# Changes to a nanobody against a DUF3253 domain-containing protein

Target, a DUF3253 domain-containing protein from leotiomyceta: MPTPQNPLHTHLIRLLDARAYPKTICPSEVARALSASELQALDASEWRDVMPAIREAVWEMRDRGEVEIMQRGEVLGSEVGLEDVRGPIRVRLVRGNES

Starting nanobody, numbered sequentially along its chain: QVQLVESGGALVQPGGSLRLSCAASGFIGSISLVRWYRQAPGKEREWVAGIFFGDNYKSYEDSVEGRFTISRDDARNTVYLQMNSLKPEDTAVYYCAALVPIRPGYGEYYWGQGTQVTVSS

The predicted pose of the binder on its target:
Amino acid sequence: MPTPQNPLHTHLIRLLDARAYPKTICPSEVARALSASELQALDASEWRDVMPAIREAVWEMRDRGEVEIMQRGEVLGSEVGLEDVRGPIRVRLVRGNES
Amino acid sequence: QVQLVESGGALVQPGGSLRLSCAASGFIGSISLVRWYRQAPGKEREWVAGIFFGDNYKSYEDSVEGRFTISRDDARNTVYLQMNSLKPEDTAVYYCAALVPIRPGYGEYYWGQGTQVTVSS
Repeated sequence: MPTPQNPLHTHLIRLLDARAYPKTICPSEVARALSASELQALDASEWRDVMPAIREAVWEMRDRGEVEIMQRGEVLGSEVGLEDVRGPIRVRLVRGNES
Repeated sequence: QVQLVESGGALVQPGGSLRLSCAASGFIGSISLVRWYRQAPGKEREWVAGIFFGDNYKSYEDSVEGRFTISRDDARNTVYLQMNSLKPEDTAVYYCAALVPIRPGYGEYYWGQGTQVTVSS
């Protein structure tokens, strides 16, 4: 994470951690969690302005093995980059094995 | 493989405090985060708190924020959950889980066997 006090990253991690597997979040949930003052601190006029930054953060977390990214119910392969994806995505924390 | 052992669970009165420990052993190379979960009888397991090792980000489920604190001791390969102002609804088996990254978009979680916390008068 670039900074520990970035409100975008704080909300992303909070929502991912709170969402029970196998459920997912979408990037817009993170964007809509930002307050007006948090948006202003990010130099954003409204929540949609931060969507590219959230998508970048999601791919960074995936590269670290922390999340999986899904489209239409299927997990995207490790080789799929941010530039390769069109349309809505869903994100969830990677879940380890149950015994 | 990574082994996790939780400890510190006990019977405590409402308003009391407990500190849970999650001790990691075995091949613990690149653990990237640790999370605490809990499961009450008849309920689904729910996330409680997490700590990301890279930047020390800490996060909490809404009902425990302000009462629970997650922390880590790297020298002992242990993560703690300090639980204050305990309520009967905190009664559950508490589990820790560690994520070990394998490749982009994929990691494996290793789980402990759990420790029982009971909050009752």

All structures and binding effects here were computed rather than measured, and would need confirming by experiment.

Candidate 1. The model suggested that p.Phe52Trp with p.Asp55Val, both in CDR2, left affinity higher than at the start. Phe52 had rested against target Ile13, Met61 and Glu66. The larger tryptophan kept those contacts, reached target Leu93 and hydrogen-bonded to target Asp17, whose backbone also gained a bond from binder Arg35. Val55 only grazed the target, so tryptophan seemed the likelier contributor, though neither change was isolated. Both were carried forward.

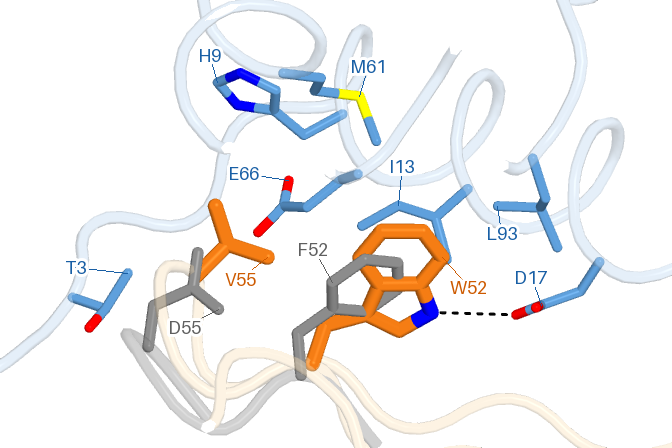
The p.Phe52Trp and p.Asp55Val changes, with old side chains gray, new ones orange, and target residues including Ile13, Asp17, Met61 and Leu93 blue. Only one of the repeated predictions is pictured each time, with dashes for its possible hydrogen bonds; the description keeps to bonds found in a majority of the models.

Candidate 2. The CDR2 change p.Tyr57Arg was predicted to enhance affinity over candidate 1. Tyrosine had lain against target Gln5, Thr10 and Ile13. Arginine still touched Gln5 and Ile13 while hydrogen-bonding to Thr10 and the target's Asn6 backbone. A long, flexible donor probably suited this partly polar stretch of helix, and the change was kept.

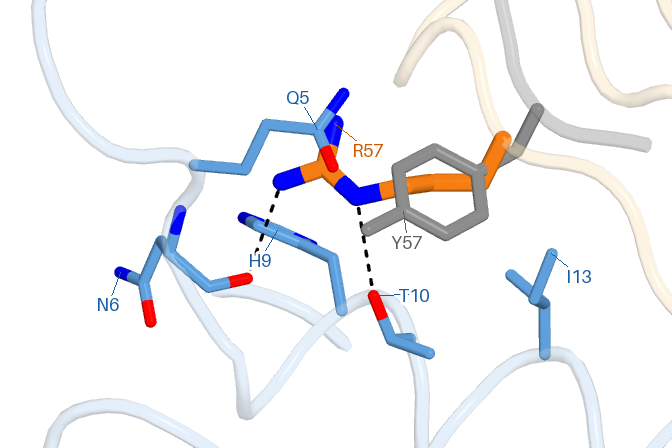
The p.Tyr57Arg change beside target Gln5, Asn6, Thr10 and Ile13.

Candidate 3. For p.Arg35Lys in CDR1 with p.Gly107Thr in CDR3, the computed effect was strongly unfavorable for binding. Arg35 had held target Asp17 by both a salt bridge and a bond to its backbone, while Gly107 skimmed target Gly65, Val94, Gly96 and Asn97. The variant could not be placed reliably, so a lost double grip or crowding by threonine remained conjecture. Candidate 2 stayed the best design so far.

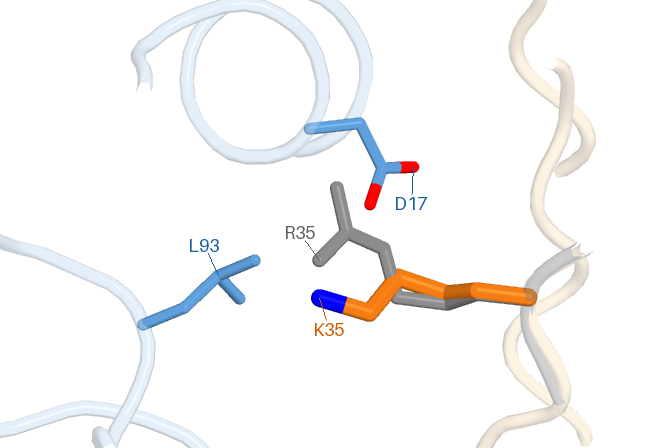
The p.Arg35Lys change overlaid on the earlier design's pose, with target Asp17 and Leu93.

Candidate 4. Given p.Arg57Ser and the CDR3 change p.Pro101Leu, predicted binding dropped. The short serine lost arginine's hydrogen bonds to target Asn6 and Thr10 and scarcely reached Ile13. Leu101 met target Arg64 and Gly65 just as proline had, which pointed tentatively to position 57 as the cause. Neither change was kept.

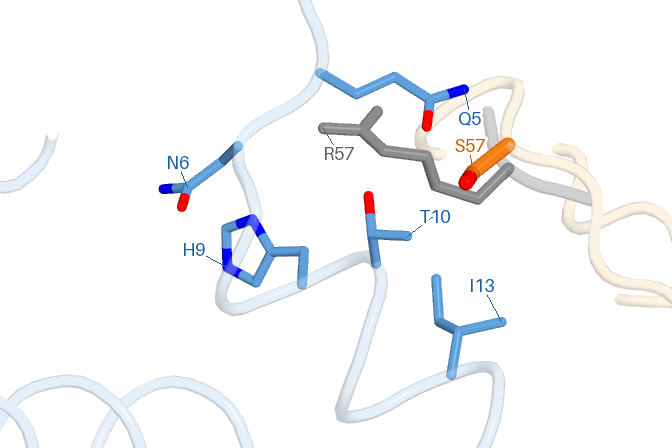
The p.Arg57Ser change beside target Asn6, Thr10 and Ile13.

Candidate 5. Following p.Arg57His alone, the modelled complex showed impaired binding relative to candidate 2. Histidine sat against target Thr10 and Ile13 but made neither of arginine's hydrogen bonds and no longer touched target Gln5. Its compact ring apparently lacked the reach, and arginine stayed.

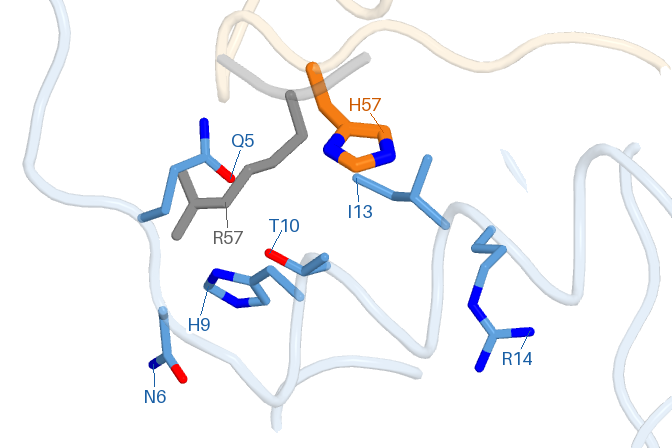
The p.Arg57His change with target Gln5, Asn6, Thr10 and Ile13.

Candidate 6. The expected effect of p.Trp52Arg was much weaker binding. Arginine formed salt bridges with target Asp17 and Glu66 and still touched Ile13, but gave up target Met61 and Leu93. The inference was that pairing charges could not replace a broad aromatic ring over this hydrophobic patch, since charged groups must shed water to pair. Tryptophan was retained.

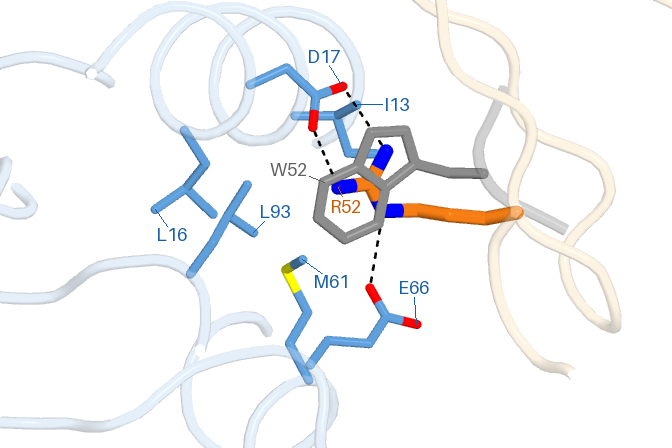
The p.Trp52Arg change among target Ile13, Asp17, Met61, Glu66 and Leu93.

Candidate 7. The model suggested that p.Asn56Val in CDR2 with p.Glu108Asp in CDR3 lowered affinity. Neither residue at 56 engaged the target consistently. Glu108 had leaned on target Asn97, whereas the shorter aspartate only brushed target Gly96, and binder Tyr109 lost its bond to the target's Val94 backbone. CDR3 may have loosened, though an indirect effect of Val56 was also possible. Both changes were discarded.

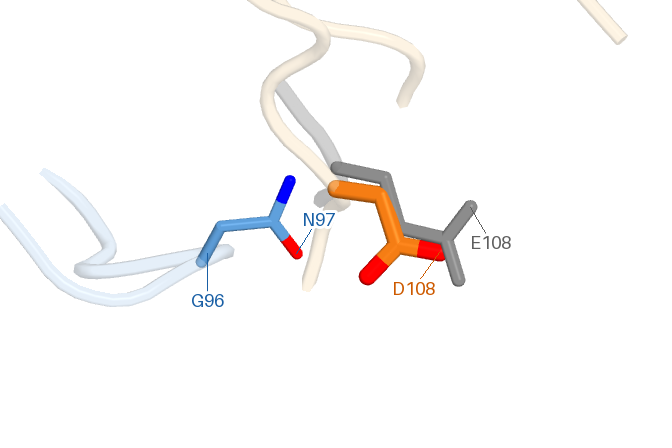
The p.Glu108Asp change beside target Gly96 and Asn97.

Candidate 8. Together, p.Ser32Thr in CDR1 and p.Lys58Met in CDR2 were predicted to enhance affinity over candidate 2. As before, position 32 touched target Glu66 and position 58 grazed target Ile13. Elsewhere, binder Ser59 reached Ile13 and the binder's Pro104 backbone bonded to target Ser78, but binder Arg57 lost its bond to target Asn6 and binder Pro101 left target Arg64 and Gly65. These mixed shifts did not clearly explain the gain. This became the best design so far.

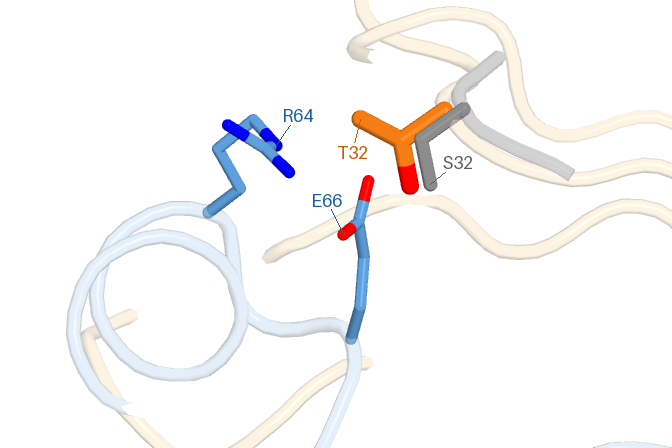
The p.Ser32Thr change beside target Arg64 and Glu66.

Candidate 9. For p.Arg35His, the computed effect on binding was unfavorable against candidate 8. Histidine could hydrogen-bond to target Asp17, but arginine had formed a salt bridge with it, bonded to its backbone and touched target Leu93. This single change suggested that arginine's charge and length mattered here, and it was not kept.

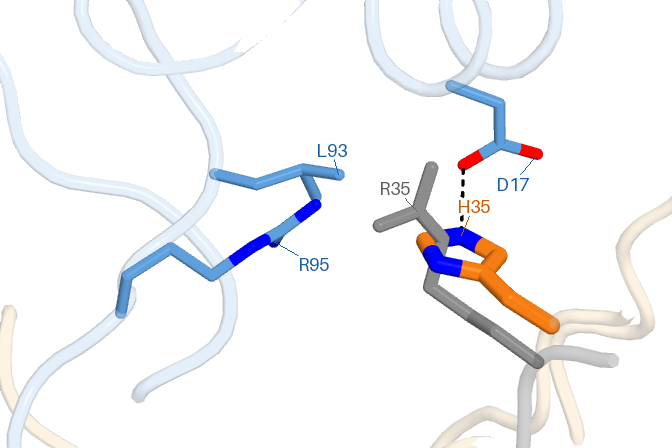
The p.Arg35His change with target Asp17, Leu93 and Arg95.

Candidate 10. With the CDR1 change p.Leu33Ser and with p.Arg57Asn, predicted binding fell. Ser33 lost leucine's light touch on target Leu93. Arg57 had by now contacted only target Ile13, and asparagine kept that while bonding to target Thr10. However, binder Arg35 lost its bond to the target's Asp17 backbone, and binder Trp52 left target Leu16. Leucine may have supported those neighbors, but the changes were not separated. Both were dropped.

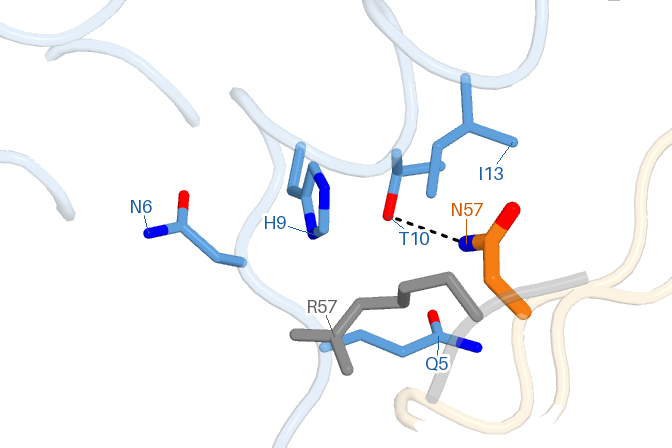
The p.Arg57Asn change beside target Asn6, Thr10 and Ile13.

Candidate 11. Following p.Tyr109Trp in CDR3, the modelled complex showed essentially unchanged binding. Both residues hydrogen-bonded to the backbone of target Val94. Tryptophan traded tyrosine's packing against target Val94 and Arg95 for a bond from its own backbone to target Asn97. Either aromatic donor seemed acceptable, and candidate 8 remained the best design so far.

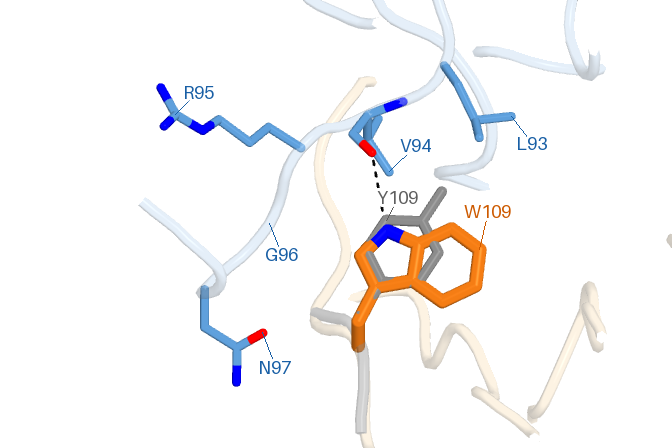
The p.Tyr109Trp change along target Val94, Arg95 and Asn97.

Candidate 12. The expected effect of p.Pro104Arg with p.Tyr109Trp, both in CDR3, was weaker binding. Proline had nestled against target Arg62, Asp63 and Ser78. Arginine gained a salt bridge to Asp63 but brought its positive charge close to Arg62. Trp109 kept the bond to target Val94 and had been neutral alone, so Arg104 was probably responsible, through repulsion or the loss of proline's rigidity. Neither change was retained.

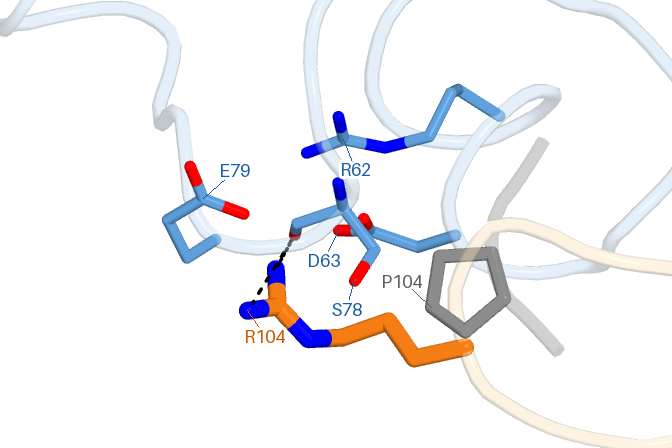
The p.Pro104Arg change among target Arg62, Asp63 and Ser78.

Candidate 13. The model suggested that the CDR2 change p.Gly54Val with p.Glu108Gln left affinity about where it was. Valine settled against target Arg64, which glycine had only skimmed, while Gln108 lost glutamate's contact with target Asn97. The effects may have cancelled, or both may have been small. Candidate 8 stayed in place.

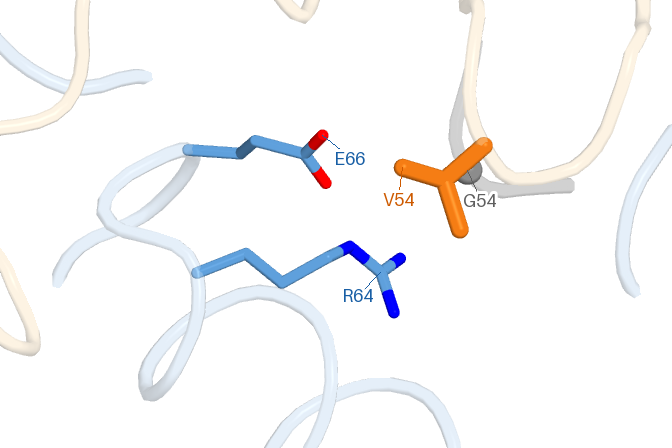
The p.Gly54Val change beside target Arg64 and Glu66.

Candidate 14. Combining p.Gly50Tyr in CDR2 with p.Tyr106Leu in CDR3 was predicted to reduce affinity greatly. Gly50 had sat just within reach of target Asp17, and Tyr106 had covered target Gly96. No dependable arrangement of the new complex emerged. A bulky ring at 50 might have crowded the Asp17 site, but there were no new contacts to support that reading. Both changes were set aside.

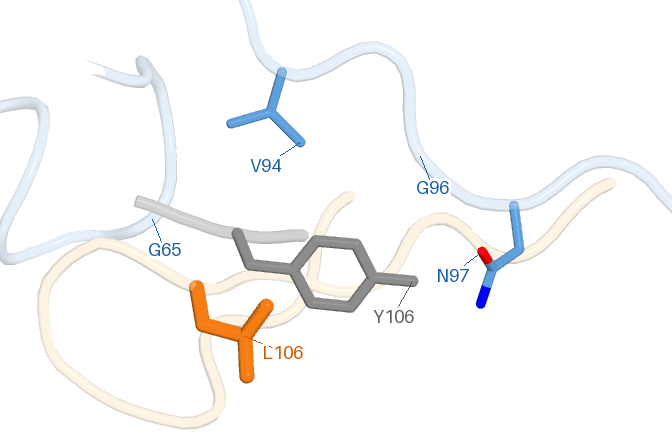
The p.Tyr106Leu change with target Gly65, Val94, Gly96 and Asn97.

Candidate 15. For p.Gly54Asp with p.Tyr109Val, the computed effect was strongly unfavorable for binding. Where glycine had hardly touched, aspartate formed a salt bridge with target Arg64 but approached the like-charged target Glu66. Val109 met target Arg95 and Gly96 but, having no side-chain donor, lost the bond to the Val94 backbone. Either change could have been costly, and neither was kept.

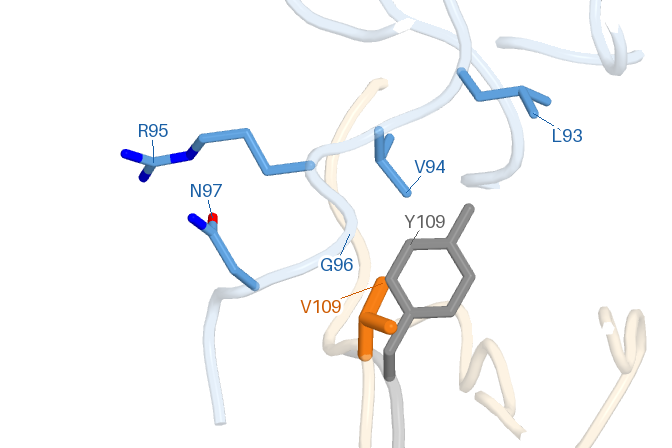
The p.Tyr109Val change along target Val94, Arg95 and Gly96.

Candidate 16. Given p.Gly50Arg and p.Glu108Tyr, predicted binding dropped far below that of candidate 8. Tyr108 preserved glutamate's contact with target Asn97. Arg50 gained a salt bridge to target Asp17, but binder Arg35 lost its bond to that residue's backbone, and binder Trp52 lost packing against target Leu16 and Asp17. The long side chain plausibly disturbed an already occupied site. The pair was discarded.

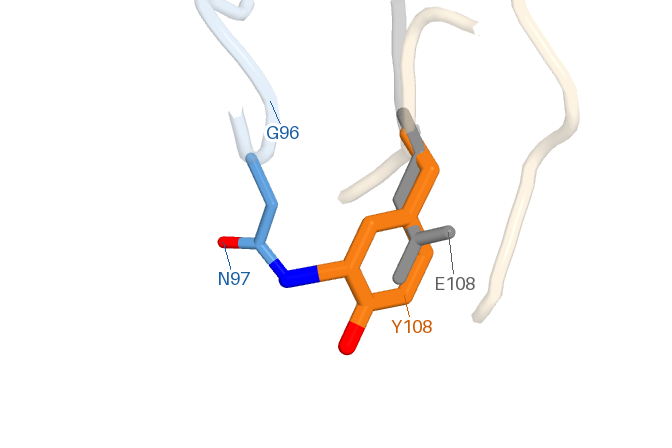
The p.Glu108Tyr change beside target Gly96 and Asn97.

The best design overall was candidate 8, carrying p.Ser32Thr, p.Phe52Trp, p.Asp55Val, p.Tyr57Arg and p.Lys58Met. It was predicted to bind far better than the start, with a confidently modelled interface.

Final sequence: QVQLVESGGALVQPGGSLRLSCAASGFIGSITLVRWYRQAPGKEREWVAGIWFGVNRMSYEDSVEGRFTISRDDARNTVYLQMNSLKPEDTAVYYCAALVPIRPGYGEYYWGQGTQVTVSS

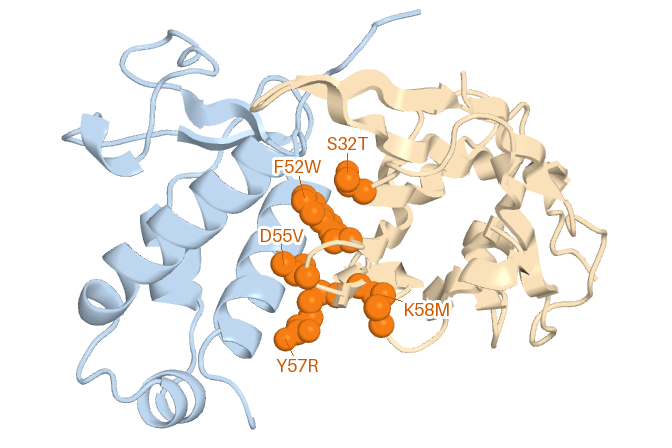
The whole final complex, with the target pale blue, the binder pale orange and side chains that differ from the start as orange spheres.

Against this target, the predictions favored a binder with tryptophan at 52, covering target Ile13, Met61 and Leu93, and arginine at 35, joining binder Trp52 and Ser59 around target Asp17. At binder position 57, arginine did better than tyrosine or histidine. In CDR3, they favored proline at 104 and an aromatic donor at 109 for the target's Val94 backbone. Binder Thr32, Val55 and Met58 arrived in paired changes, so their individual value remained unknown.

The predictions disfavored trading the ring at 52 for a charge, or shortening the side chains at 35 and 57. Less certainly, paired changes argued against bulk at 50 and against placing like charges beside target Arg62 or Glu66. Every candidate whose new side chain added a salt bridge was predicted to bind worse, which suggested that preserving the existing packing and hydrogen bonds mattered more.